Single-residue variants of an antibody Fv designed against UPF0235 protein E6K30_02105

The target is the bacterial UPF0235 protein E6K30_02105, modelled with the sequence: MSGPPRFIEVKVRPGSRESALRQDASGAWSAELRSPPADGKANAELIGLVAKRFGCPKAAISIKRGASSRLKLLQIESP

The starting Fv, with VH and VL each numbered sequentially, is: VH: QVQLVQSGAEVKKPGASVKVSCKASGYTFRLPGAHWVRQAPGQGLEWMGYINAEYGLIKYNEKFRGKATMTSDTSASTAYMELSSLRSDDTAVYYCARFTYVYLGFAYWGQGTTVTVSS VL: DIVMTQSPSTLSASVGDRVTITCKASQDVYDDLAWYQQKPGKAPKLLISDASTLQSGVPSRFSGSGSGTEFTLTISSLQPDDFATYFCQQLWAWPWTFGQGTKLEIK

Structure prediction before any mutation:
Amino acid sequence: MSGPPRFIEVKVRPGSRESALRQDASGAWSAELRSPPADGKANAELIGLVAKRFGCPKAAISIKRGASSRLKLLQIESP
Amino acid sequence: QVQLVQSGAEVKKPGASVKVSCKASGYTFRLPGAHWVRQAPGQGLEWMGYINAEYGLIKYNEKFRGKATMTSDTSASTAYMELSSLRSDDTAVYYCARFTYVYLGFAYWGQGTTVTVSS
Amino acid sequence: DIVMTQSPSTLSASVGDRVTITCKASQDVYDDLAWYQQKPGKAPKLLISDASTLQSGVPSRFSGSGSGTEFTLTISSLQPDDFATYFCQQLWAWPWTFGQGTKLEIK
Repeated sequence: MSGPPRFIEVKVRPGSRESALRQDASGAWSAELRSPPADGKANAELIGLVAKRFGCPKAAISIKRGASSRLKLLQIESP
Repeated sequence: QVQLVQSGAEVKKPGASVKVSCKASGYTFRLPGAHWVRQAPGQGLEWMGYINAEYGLIKYNEKFRGKATMTSDTSASTAYMELSSLRSDDTAVYYCARFTYVYLGFAYWGQGTTVTVSS
Repeated sequence: DIVMTQSPSTLSASVGDRVTITCKASQDVYDDLAWYQQKPGKAPKLLISDASTLQSGVPSRFSGSGSGTEFTLTISSLQPDDFATYFCQQLWAWPWTFGQGTKLEIK
């Protein structure tokens, strides 16, 4: 039994002192990333944080919208 | 400190089913997703699948699709795996395992549940 | 499926020896590789995550290296407690797969 692919929106802050994914009381996701926003490094770091939070492989996670923006839509594929 | 405690050993006849439980304790909240890993006697480790019911994420290793059914009861911090239509080659130790939020790897393991299928 | 191949399958060594176990992936898994130790009748224990990150409480004589398709686990000076079976696991893609294991025996 598998549902549709899961999507999450994450507000990101690149170039931070921390690497952390948080969810507030309203359910909104935010991430601080040590990586700079250039060269896809912040995106790779974000994917790693999401993988660890949900217990899934990085290959199951893709950025569907906002690859170059502070607000990103990620898809967590289940197959 | 997190502990995963699994249900006890089971002896079953071919054709029966078994439901193994895995309860997380020592934390005040749920861990990211529950994974199931089997180890047949004298054999290596096989990843069977994963459930993160809070976020609607379920993935089966195709080898075990139809054999295993994973569910969870988040209010009880307990994951379940049911094996159906048991055969002698389903004899194995079944482990539950979970990540931390920090590392990509199974930092927490249950003690294992031995399921023996014999006529 | 990504196939993880360990070598050797069995390794005999003496206390104090330097031991190296290798793990090859059938495709790039980047650094998404973990190492586990398992003793008879016990669950596996995570030693190394992310190819090289030593887990809390694991002795510093254990180290991991490699990326992409080739990885090694090294025990710099073998202790009696280290005789066990060792497994690698790729965590890059579903289904996650383990190596077949390396049994480390006392000589």

All structures are predicted, and every statement about binding is inferred from them rather than measured.

The VL W92L variant is compared with the starting design, which serves as the first lead, and its predicted binding is far worse. In CDR-L3, Trp92 lies against target Lys58 and Ala59 and shares a main-chain hydrogen bond with Ala59. With leucine, the Fv cannot be placed reliably on the target. Leucine could make the same main-chain bond, so the loss probably reflects the broad surface that the indole offers to this helical segment.

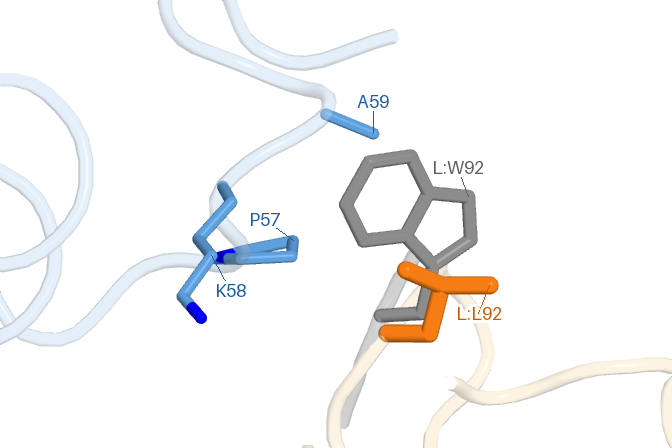
VL W92L beside target Pro57, Lys58 and Ala59, with the old side chain in gray, the new one in orange and target residues in blue. Each close-up shows one of several predicted models, with close polar atoms joined by dashes; only those that persist from model to model count as bonds in the text.

After VH V102E, the Fv is predicted to hold the target far more loosely than the current lead does. Val102, in CDR-H3, hydrogen-bonds through its backbone to target Lys52, whereas the glutamate variant has no well-defined binding mode. A carboxylate near a lysine might seem favorable, and the backbone bond does not require valine, so the contacts do not explain this result.

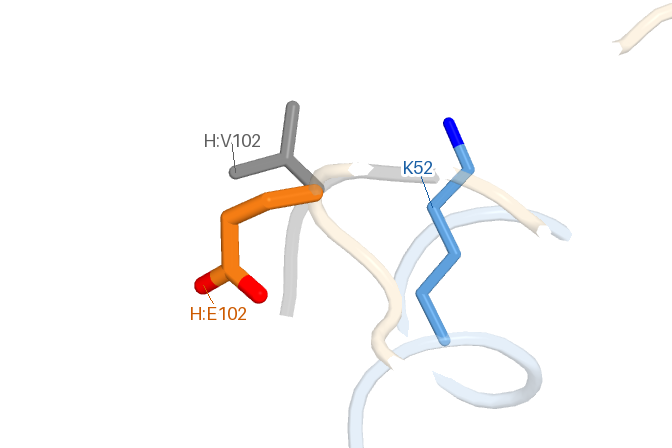
VH V102E overlaid on the lead's pose, near target Lys52.

Against the target, the VH Y55W variant is expected to perform on par with the current lead, which is retained. Tyr55 of CDR-H2 rests against target Arg6, Trp29 and Phe54 and hydrogen-bonds to Gln23. Tryptophan keeps Arg6 and Phe54, adds a backbone hydrogen bond to Arg6, and exchanges Gln23 and Trp29 for Phe7, Ile8 and Ile76. VH Leu104 also gains contact with target Lys58. The gains and losses appear to balance.

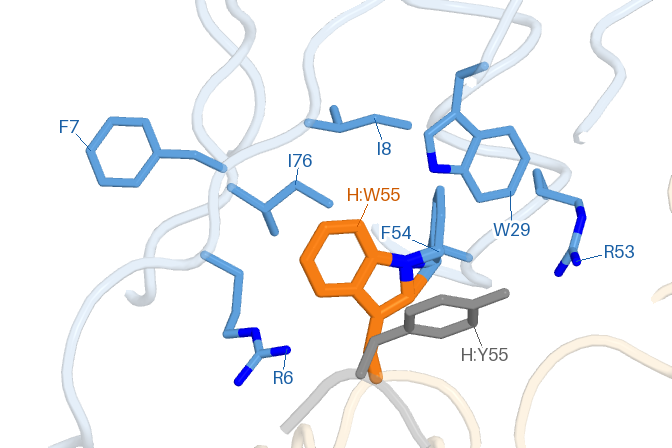
VH Y55W among target Arg6, Phe7, Ile8, Trp29, Arg53, Phe54 and Ile76.

The VH H35R variant is assessed against the current lead, and its computed binding is worse. His35, in CDR-H1, forms a hydrogen bond with the backbone of target Gly55. No dependable complex emerges with arginine. Although arginine can also donate hydrogen bonds, its length and charge may be hard to accommodate so close to the target's main chain.

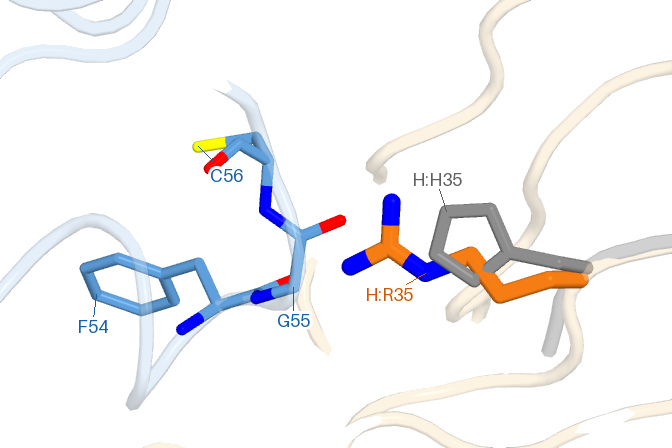
VH H35R overlaid on the lead's pose, with target Phe54, Gly55 and Cys56.

With VH P32R, the modelled Fv grips the target more loosely than the current lead does. Pro32 of CDR-H1 has no persistent target contact in the lead, yet arginine leaves the docking uncertain. The cause may be indirect, since proline restricts the backbone and could help to shape the loop.

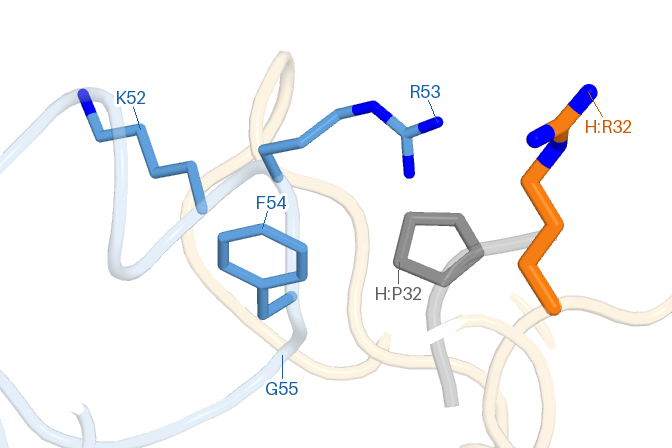
VH P32R overlaid on the lead's pose, facing target Lys52, Arg53, Phe54 and Gly55.

The VH F99R variant is predicted to perform far worse against the target than the current lead. Phe99, in CDR-H3, covers target Gly55, and the arginine variant finds no convincing placement. Because glycine has no side chain, a flat ring can lie close to its backbone. A flexible, charged group probably fits this surface poorly and is costly to remove from water.

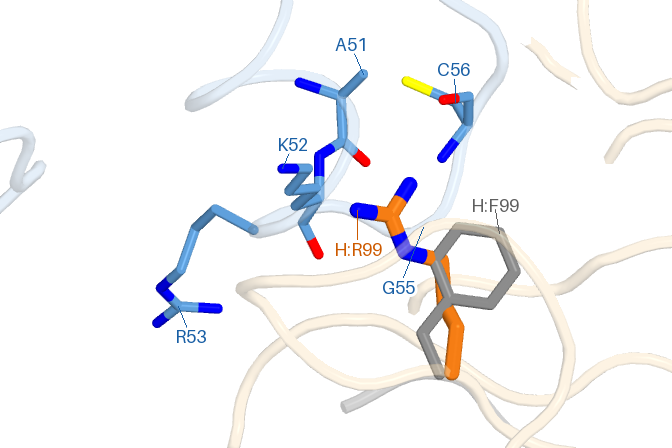
VH F99R overlaid on the lead's pose, with target Ala51, Lys52, Arg53, Gly55 and Cys56.

Set against the current lead, the VL W94V variant has far worse predicted binding. Trp94 of CDR-L3 lies over Cys56 and Pro57 in a target loop, while valine gives no trustworthy model of the complex. Aromatic rings stack well against proline, and the short, branched valine is probably unable to span the same two residues.

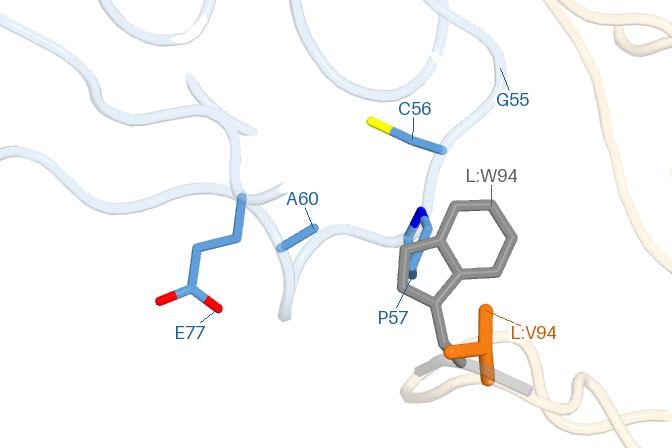
VL W94V with target Gly55, Cys56, Pro57, Ala60 and Glu77.

After VH P32N, the Fv is expected to bind much more loosely than the current lead does. Pro32 again has no stable contact to lose, and again the variant's position on the target is unresolved. Setbacks with both a long, charged residue and a small, neutral one suggest that proline itself is useful, perhaps for its rigidity or its compact nonpolar ring.

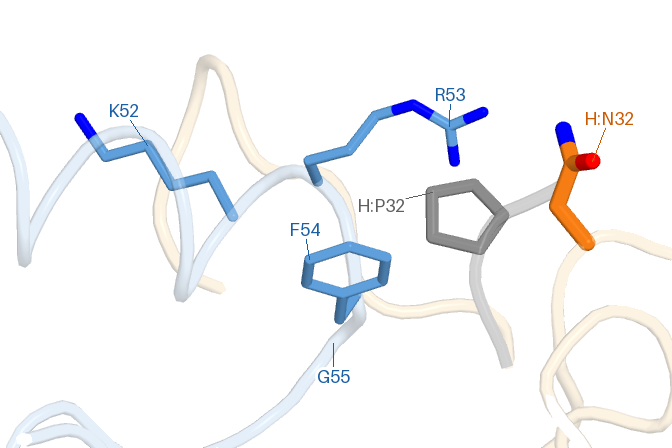
VH P32N overlaid on the lead's pose, beside target Lys52, Arg53, Phe54 and Gly55.

Against the target, the VH N52F variant is computed to perform better than the current lead, and the edit is carried forward. Asn52 of CDR-H2 hydrogen-bonds to the backbone of target Phe54, whereas phenylalanine makes a packing contact with that residue. Elsewhere, the backbone of VH Ile58 gains a hydrogen bond to target Ser78, and VH Tyr55 stops packing against target Arg6. Nonpolar contact with Phe54 seems to be worth more here than the polar bond it replaces.

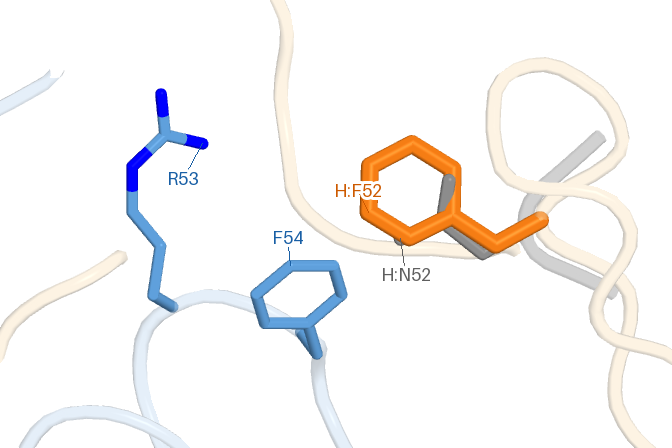
VH N52F next to target Arg53 and Phe54.

The VH F52Y variant is compared with this new lead, and its predicted binding is far worse. Phe52 sits against target Phe54, but with tyrosine no reliable arrangement is found. The residues differ only by a hydroxyl group, which may be crowded or buried without a partner. An aromatic ring alone is apparently not sufficient.

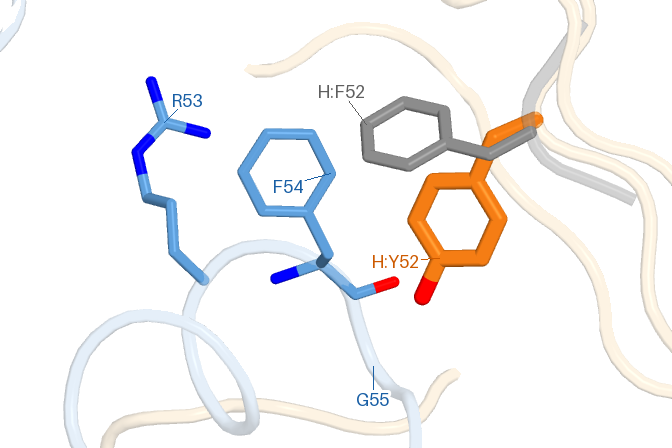
VH F52Y overlaid on the lead's pose, with target Arg53, Phe54 and Gly55.

After VH Y55R, the modelled Fv holds the target far more loosely than the current lead does. In this lead, Tyr55 contacts target Trp29 and Phe54 and hydrogen-bonds to Gln23 and, through its backbone, to Arg6. Arginine retains only the Phe54 contact, and the Fv shifts on the target. VH Leu57 loses target Arg6 and Ile76, and VH Ile58 loses its bond to target Ser78. Since tryptophan is tolerated in the starting design, this site probably favors an aromatic ring over a positive charge close to Arg6.

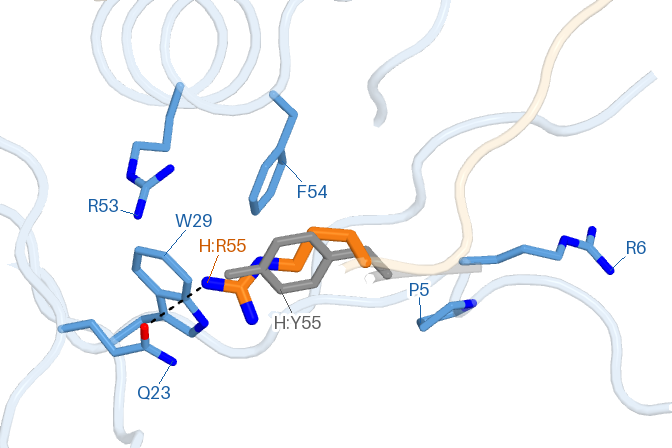
VH Y55R among target Pro5, Arg6, Gln23, Trp29, Arg53 and Phe54.

The VH V102Y variant is predicted to perform about as well as the current lead and is not adopted. Val102 only grazes target Lys52 in this lead, and tyrosine does likewise. The bond from VH Ile58 to target Ser78 and a contact between VH Tyr60 and target Met1 disappear at no evident cost. Position 102 seems to have room for a large ring but gains nothing from it.

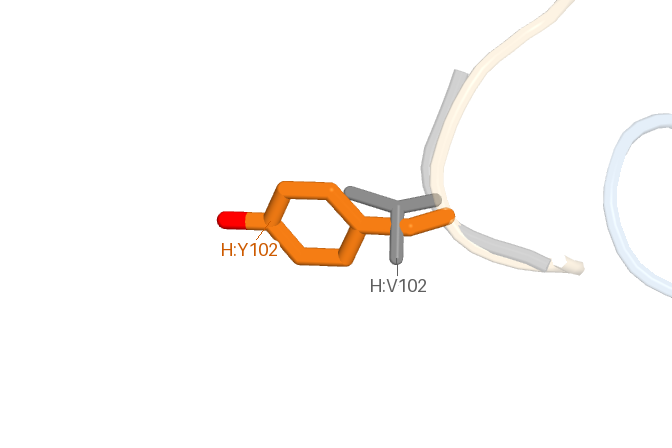
VH V102Y, with no target residue close enough to be drawn.

The VL L91D variant is weighed against the current lead, and its computed binding is far worse. Leu91 of CDR-L3 makes only glancing contact with target Pro57 and Lys58, and the aspartate variant cannot be docked with confidence. So slight a contact hardly accounts for the loss. Leucine may instead support the loop from a partly buried position where a charge is unfavorable.

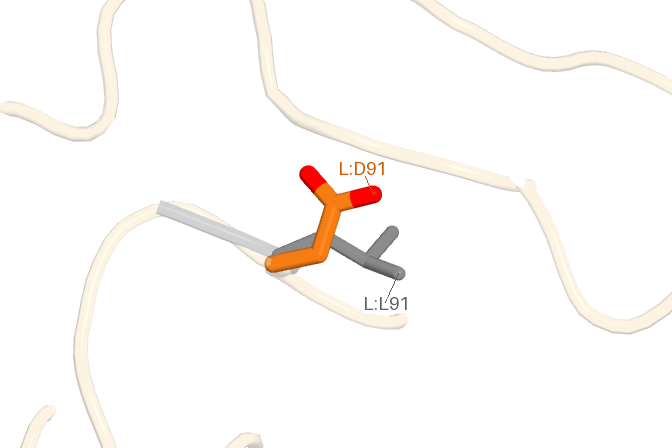
VL L91D overlaid on the lead's pose, with no target residue near enough to show.

With VH V102Q, the Fv is expected to hold the target far more loosely than the current lead does. Val102 merely brushes target Lys52, yet glutamine leaves the binding mode undefined. Size alone is an unlikely cause, given that tyrosine is accepted, and the contacts offer no clear explanation.

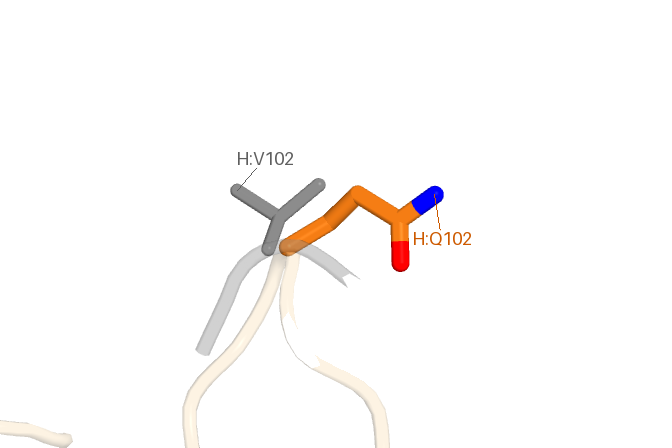
VH V102Q overlaid on the lead's pose, with no target residue within drawing range.

Against the target, the VL W96L variant is predicted to outperform the current lead, and it becomes the new lead. Trp96 of CDR-L3 contacts target Gly55, Cys56 and Pro57, while leucine keeps only Pro57. VH Gly33 gains a main-chain hydrogen bond with target Phe54 and VL Trp94 reaches target Ala60, although VH Ile58 loses its bond to target Ser78. The smaller side chain may let the target settle more closely against the neighboring loops.

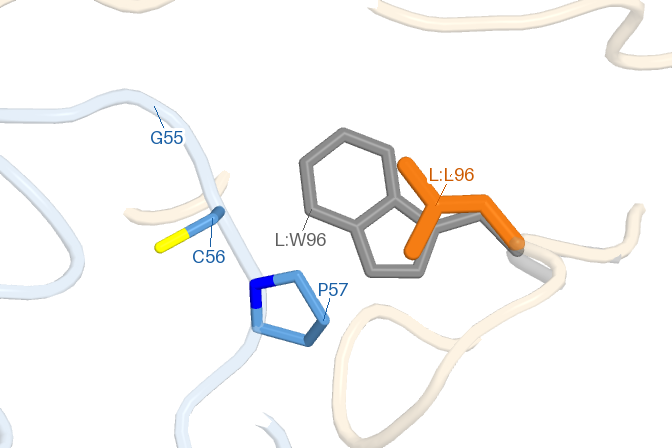
VL W96L beside target Gly55, Cys56 and Pro57.

The VH V102E variant, now built on the lead carrying VH N52F and VL W96L, is judged to have better predicted binding than that lead, and the edit is kept. Where Val102 has only marginal contact with target Lys52, Glu102 hydrogen-bonds to it through its backbone. The negative charge may complement target Lys52 and Arg53, although no salt bridge is modelled. The same edit is strongly unfavorable in the starting design, so its effect appears to depend on one or both of the intervening edits.

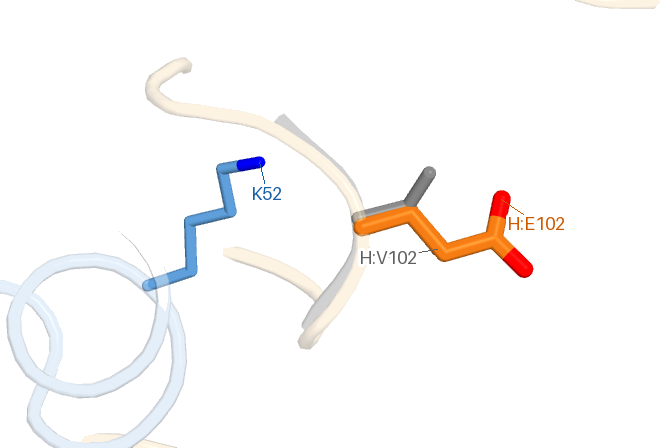
VH V102E near target Lys52.

The best design overall combines VH N52F, VH V102E and VL W96L. It has a confidently modelled interface and is predicted to bind far better than the starting Fv. Its sequence is: VH: QVQLVQSGAEVKKPGASVKVSCKASGYTFRLPGAHWVRQAPGQGLEWMGYIFAEYGLIKYNEKFRGKATMTSDTSASTAYMELSSLRSDDTAVYYCARFTYEYLGFAYWGQGTTVTVSS VL: DIVMTQSPSTLSASVGDRVTITCKASQDVYDDLAWYQQKPGKAPKLLISDASTLQSGVPSRFSGSGSGTEFTLTISSLQPDDFATYFCQQLWAWPLTFGQGTKLEIK

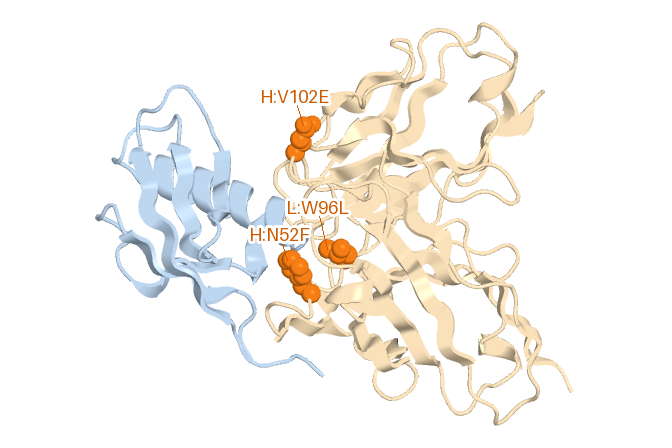
The final complex, with the target in pale blue, the Fv in pale orange and the side chains that differ from the start as orange spheres.

The predictions favor a binder that encloses the target segment from Lys52 to Ala59, pairing nonpolar packing with hydrogen bonds to its main chain. Target Phe54 is surrounded by VH Pro32, Phe52, Tyr55 and Leu57, and its backbone is bonded by VH Gly33 and Tyr50. Target Gly55 is met by VH His35 and the rings of VH Tyr50 and Phe99. Among the residues tried, VH does best with proline at 32, histidine at 35, phenylalanine at 52 and 99, and tyrosine or tryptophan at 55. In VL, the models favor tryptophan at 92 over target Lys58 and Ala59, tryptophan at 94 over target Cys56 and Pro57, and the smaller leucine at 96. VL Asp32 adds a salt bridge to target Lys58, although no variant tests its contribution.

The predictions disfavor arginine at VH 32, 35, 55 and 99, asparagine at VH 32, a hydroxyl on the ring at VH 52, aspartate in place of VL Leu91, and smaller aliphatic residues at VL 92 and 94. At VH 102, glutamine is unfavorable in the one background tested, and glutamate is favored only in the design that already carries VH Phe52 and VL Leu96.